Scientist: How can a small helical binder cover exposed aromatic and aliphatic side chains while satisfying the charges and backbone groups around them? That is the problem at this site on a UbiC transcription regulator-associated domain protein from Lactobacillaceae.

The target is: MGITDSFSVPGKKQSIELLDYQVIKADEDLRQDLFLKESDFVYQIKRLRLLDDQPFLIETGFIPIKITPELNPDILKGSLFNYLEDTQNKTVTRSFLTITVEPSTLEDQSKLMLAPNEPVGVMEGIFFLDDGTPFEVSNMRIHYKYMKYNTFVNLSQE

The starting 66-residue minibinder is: MITEEDFEEASDLFQDYMNNGDLDALKKLKDMYEKFKDELEGSDLTPLAEAVKALIVFAFKQYYSQ

Backbone model:
């Protein structure tokens, strides 16, 4: 189950459109975040998520090629977390996320069908596999009407 | 063996195909795959070989899914 399951709406179908696919060398920040060497490459993947025909989330992800070397367009139109678990026995279990709100950019307005004065929610951070390996640096820009994040916090003694 | 110049060529050809539908660029990616086939289909690929393979295989999967 991925973070995007929290955006599901009963009776609506979530779909994914691949917007961009690049292979790049990891810059210094990505190498630090993903525990990579200067010679290592990452996928840079941009996807648009829709509920029925309504786009609601622009996702940019950076993923080490060595973790999942055979990504293709069909895989990227579906749940990447499910793909990792089902085909490679790799489970994403932890994340470190920062959640903010920002004014929409022109791209947000065009892709998410927002007016210029409408904001986006932003979730960004790092997802980790169950062995502690960082799998993805992610940035998600979310239509304000669809930004919903539920969590439970135990306030008991650690 | 696959060099940084090979990666840069693969990247340019990939963009020509993916952005412009340039089928000559796709054919050149196929030629590059065949040229380096032993390395690309071997084990323990170098980072450059992994990157070139990722570009070429993705382009072919895109072409055959249309």
């Amino acid at each position: 189950m991925g973070i995007t399951d929290s955006f599901s709406v009963p009776g609506k179908k979530q779909s994914i459109e691949l917007l961009d696919y690049q292979v790049i060398k990891a810059d210094e920040d990505l190498r630090q975040d993903l525990f990579l060497k200067e010679s290592d490459f990452v996928y840079q993947i941009k996807r648009l998520r829709l509920l029925d025909d309504q786009p609601f989330l622009i996702e940019t992800g950076f993923i080490p090629i060595k973790i999942t070397p055979e990504l293709n367009p069909d895989i990227l139109k579906g749940s990447l977390f499910n793909y990792l678990e089902d085909t490679q026995n790799k489970t994403v279990t932890r994340s470190f996320l920062t959640i903010t709100v920002e004014p929409s950019t022109l791209e947000d307005q065009s892709k998410l069908m927002l007016a210029p004065n409408e904001p986006v929610g932003v979730m960004e951070g790092i997802f980790f596999l169950d062995d502690g390996t960082p799998f993805e640096v992610s940035n998600m820009r979310i239509h304000y009407k669809y930004m919903k994040y539920n969590t439970f916090v135990n306030l008991s003694q650690e | 063996m696959i060099t940084e110049e090979d990666f840069e060529e693969a990247s340019d050809l990939f963009q020509d195909y993916m952005n412009n539908g340039d089928l000559d660029a796709l054919k050149k990616l196929k030629d590059m795959y065949e040229k380096f086939k032993d390395e690309l289909e071997g084990s323990d690929l170098t980072p450059l070989a992994e990157a070139v393979k990722a570009l070429i295989v993705f382009a072919f999967k895109q072409y055959y899914s249309q």

Colleague: Every structure and binding outcome here is computed, not measured. Each mutant is built on and compared with the incumbent, the best design so far. Substitutions are always in the binder.

Scientist: In helix 3, E50 touches target K66, L55 touches target V23, and F58 lies among target L18, Y21, N72, P73 and L76. Does E50→P/L55→F/F58→M improve complementarity?

Colleague: No, predicted binding worsens greatly, and no reliable pose emerges. Proline may disrupt the helix, though the three effects are inseparable.

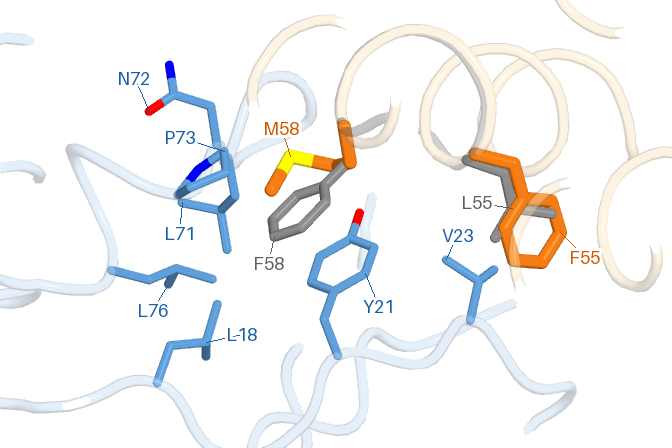
F58→M/L55→F overlaid on the incumbent's pose near target Y21, V23 and P73, with old side chains gray, new ones orange and target residues blue. Each close-up shows one of several predicted models, with close polar atoms joined by dashes; the text goes by what most predictions agree on, which may be fewer bonds.

Scientist: Binder A54 has a backbone hydrogen bond with target Y21. Does E50→V/A54→D/F58→R tend to improve or spoil binding?

Colleague: It spoils it badly in the prediction, leaving the placement uncertain. Two new charges beside hydrophobic surface may be costly to desolvate.

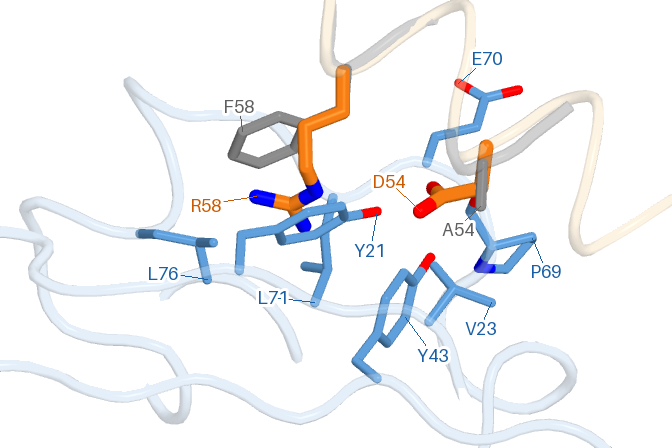
F58→R/A54→D overlaid near target Y21, Y43 and L76.

Scientist: Binder L48 and A51 both rest against target F41. What's the outcome of L48→R/A51→G/A54→L?

Colleague: A large predicted reduction, with no dependable complex. Arginine and glycine plausibly strip that ring of its nonpolar cover, while leucine may crowd its neighbours.

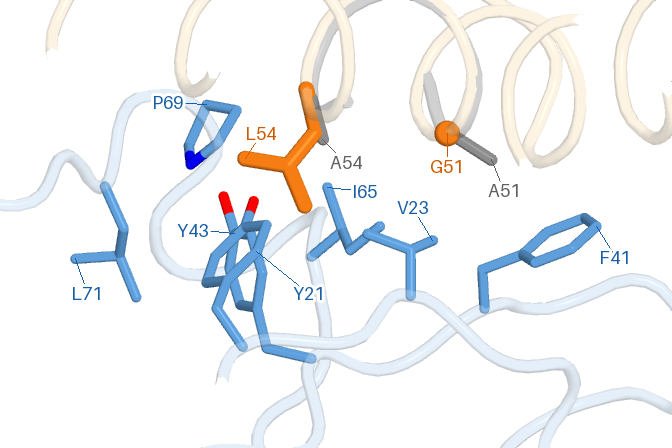
A54→L/A51→G overlaid near target Y21, V23 and F41.

Scientist: In helix 1, E4 forms a salt bridge with target K25. In which direction does E4→K/E50→N/A51→S push binding?

Colleague: Steeply downward, as modelled, and the contacts are unresolved. Lysine could repel target K25, and serine brings a hydroxyl to a nonpolar contact.

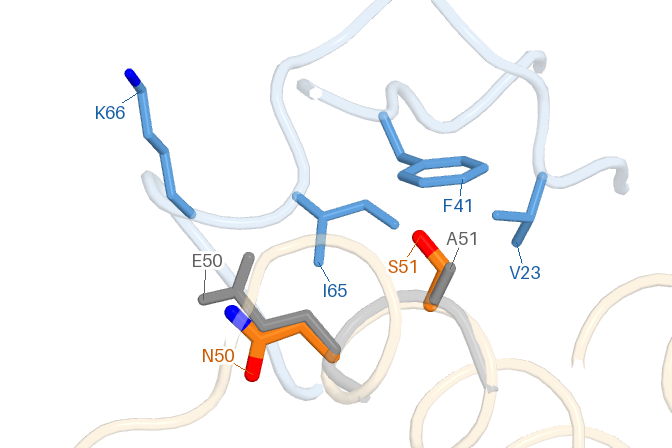
A51→S/E50→N overlaid near target F41 and K66.

Scientist: Binder Q15 hydrogen-bonds to target Q22. Is Q15→E a gain-of-affinity substitution?

Colleague: No, predicted affinity falls sharply, and the binder has no settled position. Glutamate keeps the shape but adds charge and cannot donate a hydrogen bond, so a neutral amide seems to suit this spot better.

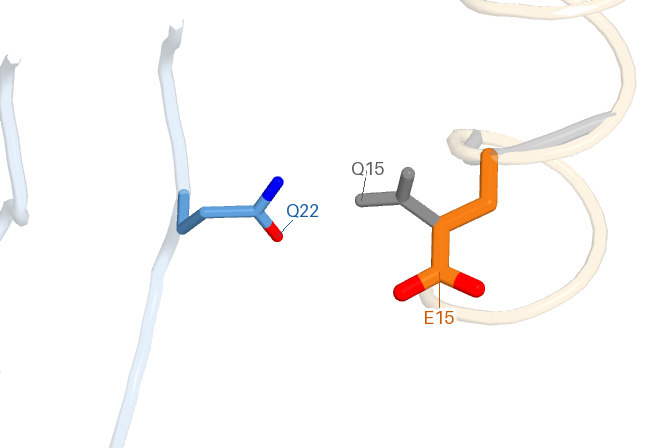
Q15→E overlaid beside target Q22.

Scientist: Back to the helix 3 residues facing target Y21 and V23. Will the target be bound less tightly after A54→F/L55→I/F58→Q?

Colleague: Yes, far less tightly by prediction, without a trustworthy pose. A ring at binder position 54 may lack room, and glutamine probably replaces phenylalanine's broad face poorly.

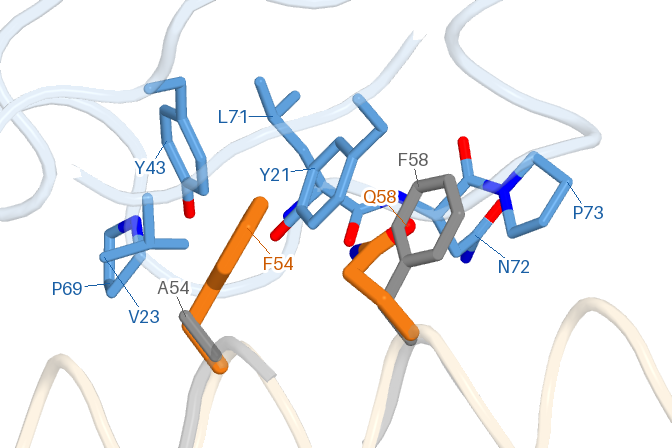
A54→F/F58→Q overlaid near target Y21, Y43 and P73.

Scientist: Does E4→D/E50→R/L55→A, changing the partners of target K25, K66 and V23, improve the fit?

Colleague: No, computed binding is much worse, and the geometry is uncertain. Aspartate and alanine may fall short of their partners, while arginine puts positive charge near a lysine.

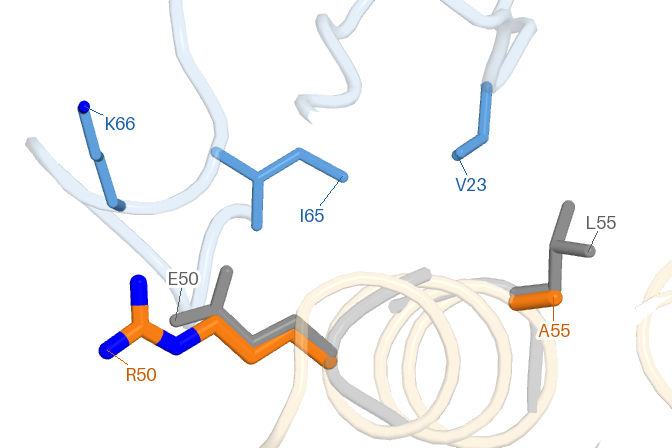
E50→R/L55→A overlaid near target V23, I65 and K66.

Scientist: Q15→Y/A54→R/F58→R alters contacts with target Q22, Y21 and the patch around P73. Does it help or harm?

Colleague: It is expected to harm binding severely, and no clear arrangement appears. Two arginines a helical turn apart could repel each other and suit this largely nonpolar patch badly.

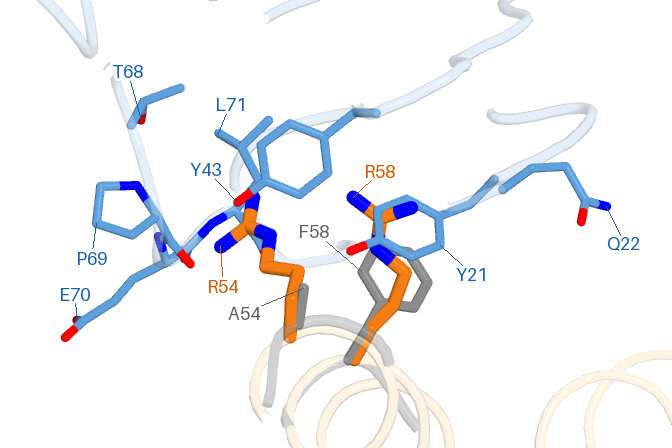
F58→R/A54→R overlaid near target Y21, Y43 and L71.

Scientist: Binder Q62, like F58, leans on target P73. What comes of L55→I/F58→Q/Q62→M?

Colleague: A large drop in predicted binding, with no contacts to trust. Losing the ring is again a suspect, as is isoleucine, whose branching suits helices less than leucine's.

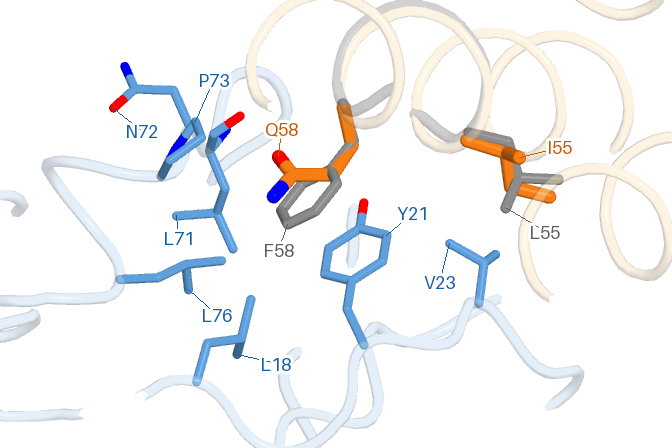
F58→Q/L55→I with target Y21, V23 and P73.

Scientist: Binder K27 and A49 have no lasting target contact, while E50 meets target K66. Which way does K27→E/A49→Q/E50→L move binding?

Colleague: Downward, in the prediction. The leucine still lies against target K66 and the other two still make no steady contact, so the contacts don't explain the loss.

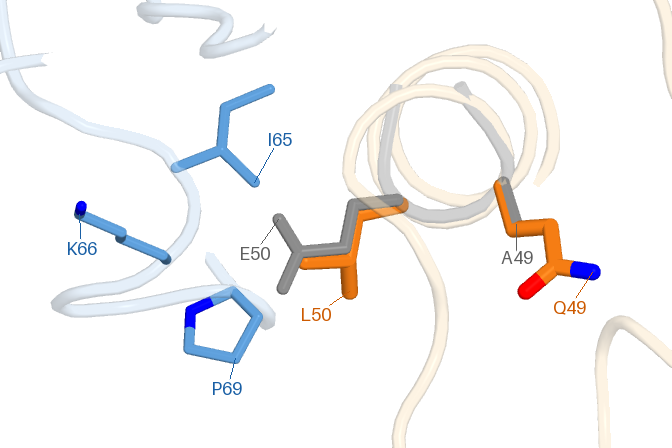
E50→L/A49→Q with target I65, K66 and P69.

Scientist: Binder F14 sits against target Y21, and L48 against target F41. Does F14→L/L48→F/E50→R gain affinity?

Colleague: No, modelled affinity drops greatly, with no convincing pose. Exchanging leucine and phenylalanine preserves hydrophobicity but may spoil the shape match, and arginine could again repel target K66.

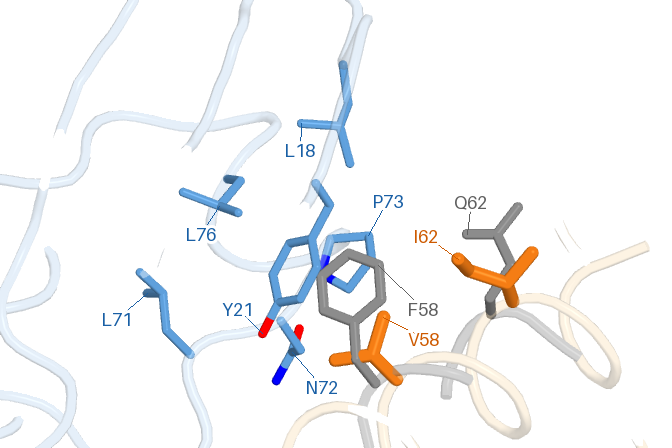
F58→V/Q62→I with target Y21, P73 and L76.

Scientist: Before we leave that mutant, take Q15→D/F58→V/Q62→I, which precedes it and changes the partners of target Q22 and the patch around P73. Does it loosen binding?

Colleague: Yes, greatly by prediction, and its placement is also unreliable. Aspartate brings negative charge to binder position 15, as glutamate does, and valine probably cannot cover what phenylalanine covers. Neither mutant is carried forward.

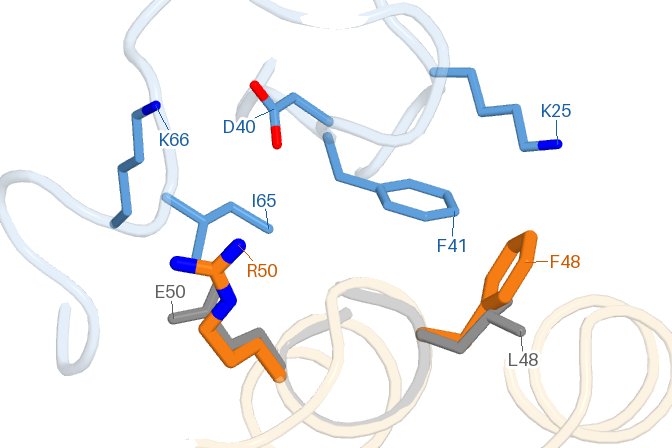
E50→R/L48→F overlaid near target F41 and K66.

Scientist: Binder K61 touches target N72. Does E4→T/F58→H/K61→E improve complementarity?

Colleague: No, predicted binding is far worse, with no well-defined complex. Threonine cannot keep the salt bridge to target K25, and histidine, although aromatic, may be too polar here.

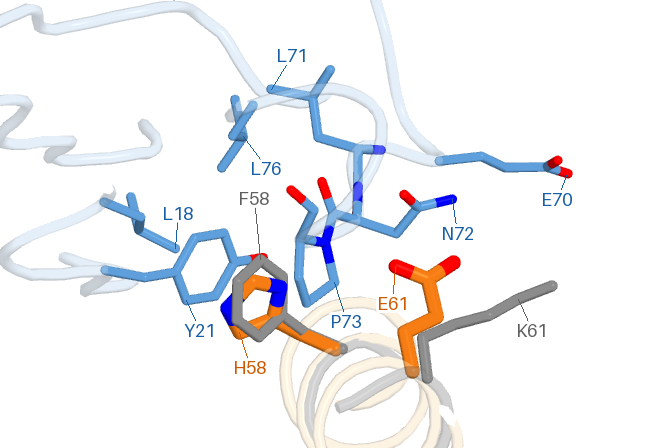
F58→H/K61→E overlaid near target Y21, N72 and P73.

Scientist: Binder L23, in helix 2, has no steady target contact. Does Q15→N/L23→M/E50→L tend to improve or spoil binding?

Colleague: It seems to do neither in the prediction, so the starting design remains the incumbent. The shorter asparagine only grazes target Q22, and leucine keeps the contact with target K66. Unless the other substitutions compensate, this suggests that charge, more than a lost hydrogen bond, is the trouble with Q15→E.

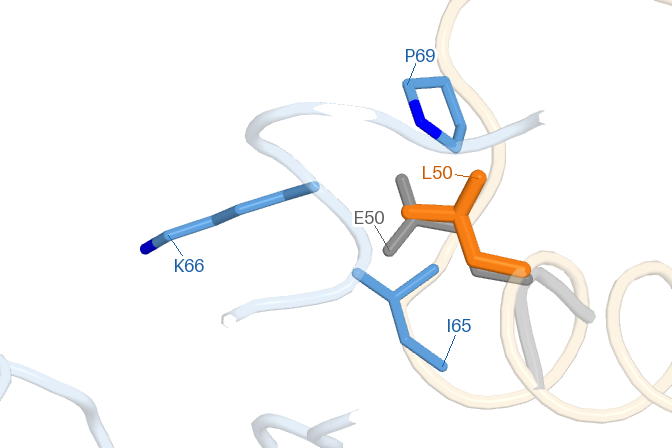
E50→L with target I65, K66 and P69.

Scientist: Binder F7 covers target V23 and F41. What's the binding outcome of F7→D?

Colleague: A large computed reduction, and no credible pose. This lone substitution trades a broad nonpolar ring for a small carboxylate, which probably loses packing and resists burial.

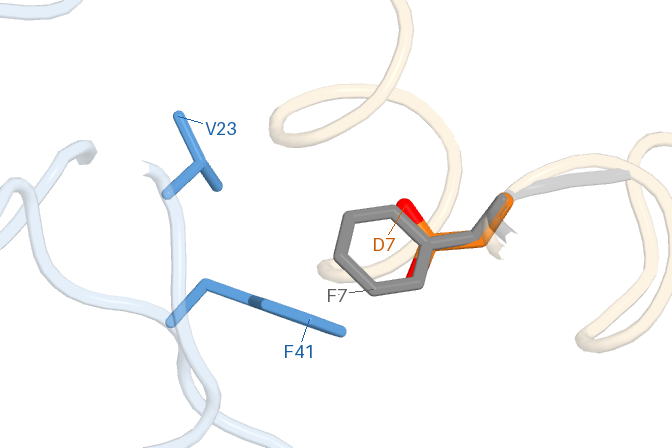
F7→D overlaid near target V23 and F41.

Scientist: Binder P47, early in helix 3, contacts target S39 and F41. In which direction does P47→Q push binding?

Colleague: Upward, as predicted, and this becomes the incumbent. Q47 lies against target D40, and binder Q15 moves its hydrogen bond from target Q22 to the backbone of target Y21. Binder E50 loses its packing with target K66, and binder A54 its bond to target Y21. A flexible amide may suit the target's polar loop and let the binder settle differently.

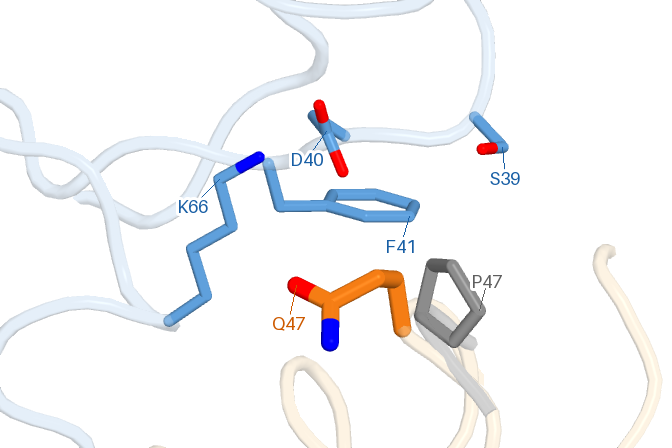
P47→Q with target S39, D40, F41 and K66.

Scientist: Now binder E50 only brushes target I65 and P69, and A54 skims target Y21, V23, Y43 and I65. F58 rests on target N72, P73 and D74. Does E50→I/A54→W/F58→Y raise affinity?

Colleague: No, expected affinity falls steeply, and the pose becomes uncertain. Tryptophan may overfill the space around alanine, so tyrosine's extra hydroxyl cannot be singled out.

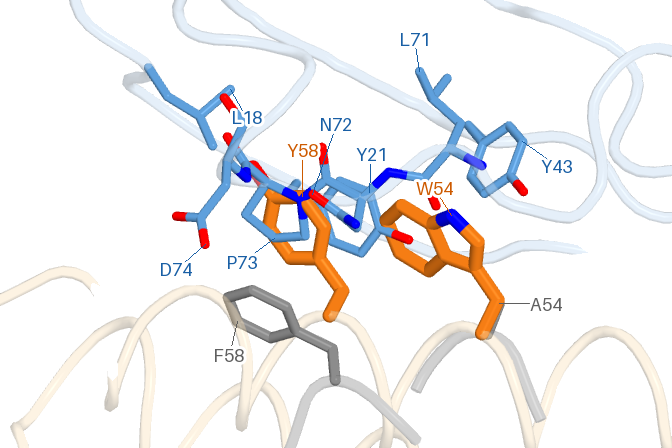
A54→W/F58→Y overlaid near target Y21, Y43 and P73.

Scientist: Binder F14 still meets target Y21, loop residue S43 has no steady partner, and E50 makes only those light contacts. Will the target be bound less tightly after F14→H/S43→P/E50→L?

Colleague: No, more tightly by prediction, and all three are carried forward. Histidine keeps the contact with target Y21, proline has no steady partner, and leucine only brushes target I65 and P69. Elsewhere, binder Q47 gains packing against target S39 and K66, and binder F58 against target L18. Proline might stiffen the loop before helix 3, but no single substitution can take the credit.

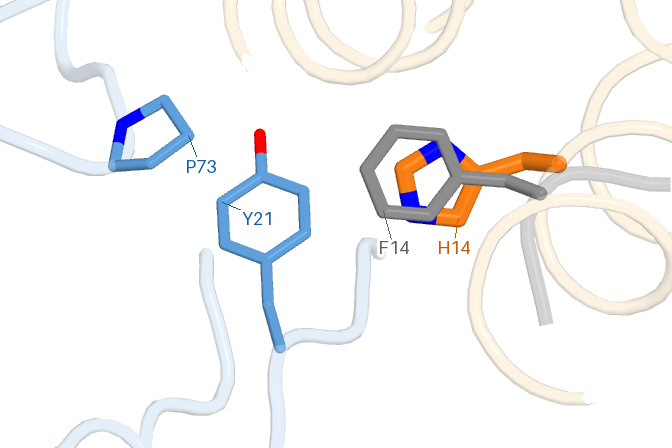
F14→H with target Y21 and P73.

Scientist: Binder F7 lies on target V23 and F41, S11 has no lasting contact, and Q62 rests on target P73. Does F7→Y/S11→N/Q62→V improve complementarity?

Colleague: Yes, predicted binding improves, giving a new incumbent. Y7 stays against target F41 and hydrogen-bonds to the backbone of target V23. N11 grazes target Q22 and V23, and V62 only skims target P73. Binder Q47 leaves target K66, but packs against target F41 and bonds to its backbone. Binder L50 gains packing with target I65, while F58 loses it with target L71. Tyrosine plausibly helps by adding a polar bond while keeping the ring, though it is not isolated here.

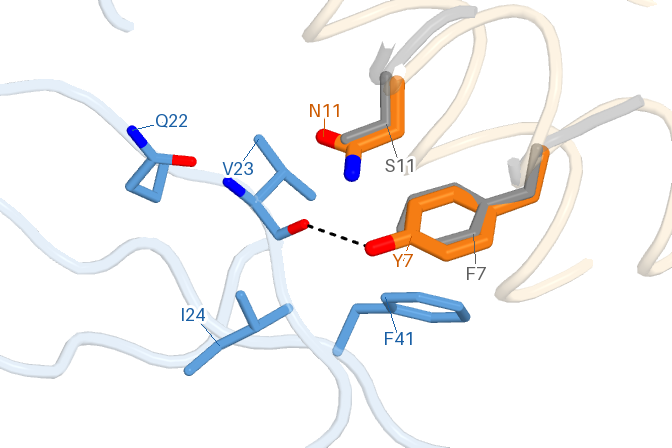
F7→Y/S11→N with target Q22, V23, I24 and F41.

Scientist: Which design is best overall?

Colleague: That incumbent, carrying F7→Y/S11→N/F14→H/S43→P/P47→Q/E50→L/Q62→V. It is predicted to bind far better than the start, with a confidently modelled interface.

Its sequence is: MITEEDYEEANDLHQDYMNNGDLDALKKLKDMYEKFKDELEGPDLTQLALAVKALIVFAFKVYYSQ

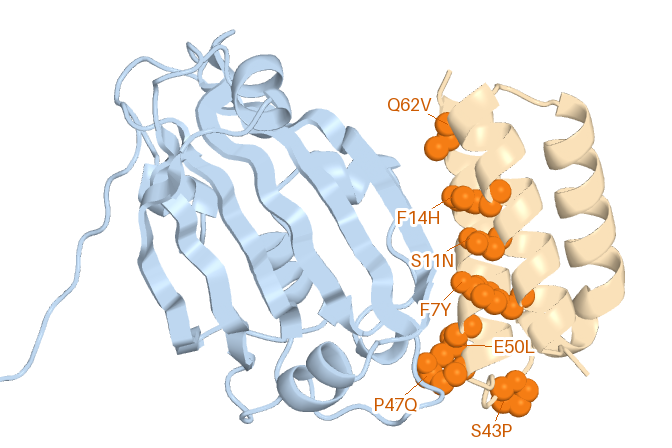
The whole final complex, with the target pale blue, the binder pale orange and side chains that differ from the start as orange spheres.

Scientist: So what does this target want from a binder?

Colleague: The predictions favor a nonpolar face on helix 3: L48 and a small A51 against target F41, L55 against target V23, and F58 among target L18, Y21, N72, P73 and L76. Alongside these, L50 meets target I65 and K66, although mutants carrying it give mixed results, and K61 meets target N72 and P73. On helix 1, they favor rings at positions 7 and 14, facing target F41 and Y21 respectively.

Around that packing, they favor matched polar groups: E4 with target K25, a neutral Q15 with target Q22, and Y7 and Q47 bonding to the target's backbone. Only P47→Q shows a predicted gain on its own.

The clearest thing to avoid is an acidic side chain at binder position 7 or 15. The predictions also favor keeping A54 small and F58 intact, since every mutant replacing either fares far worse, though always in company with other substitutions.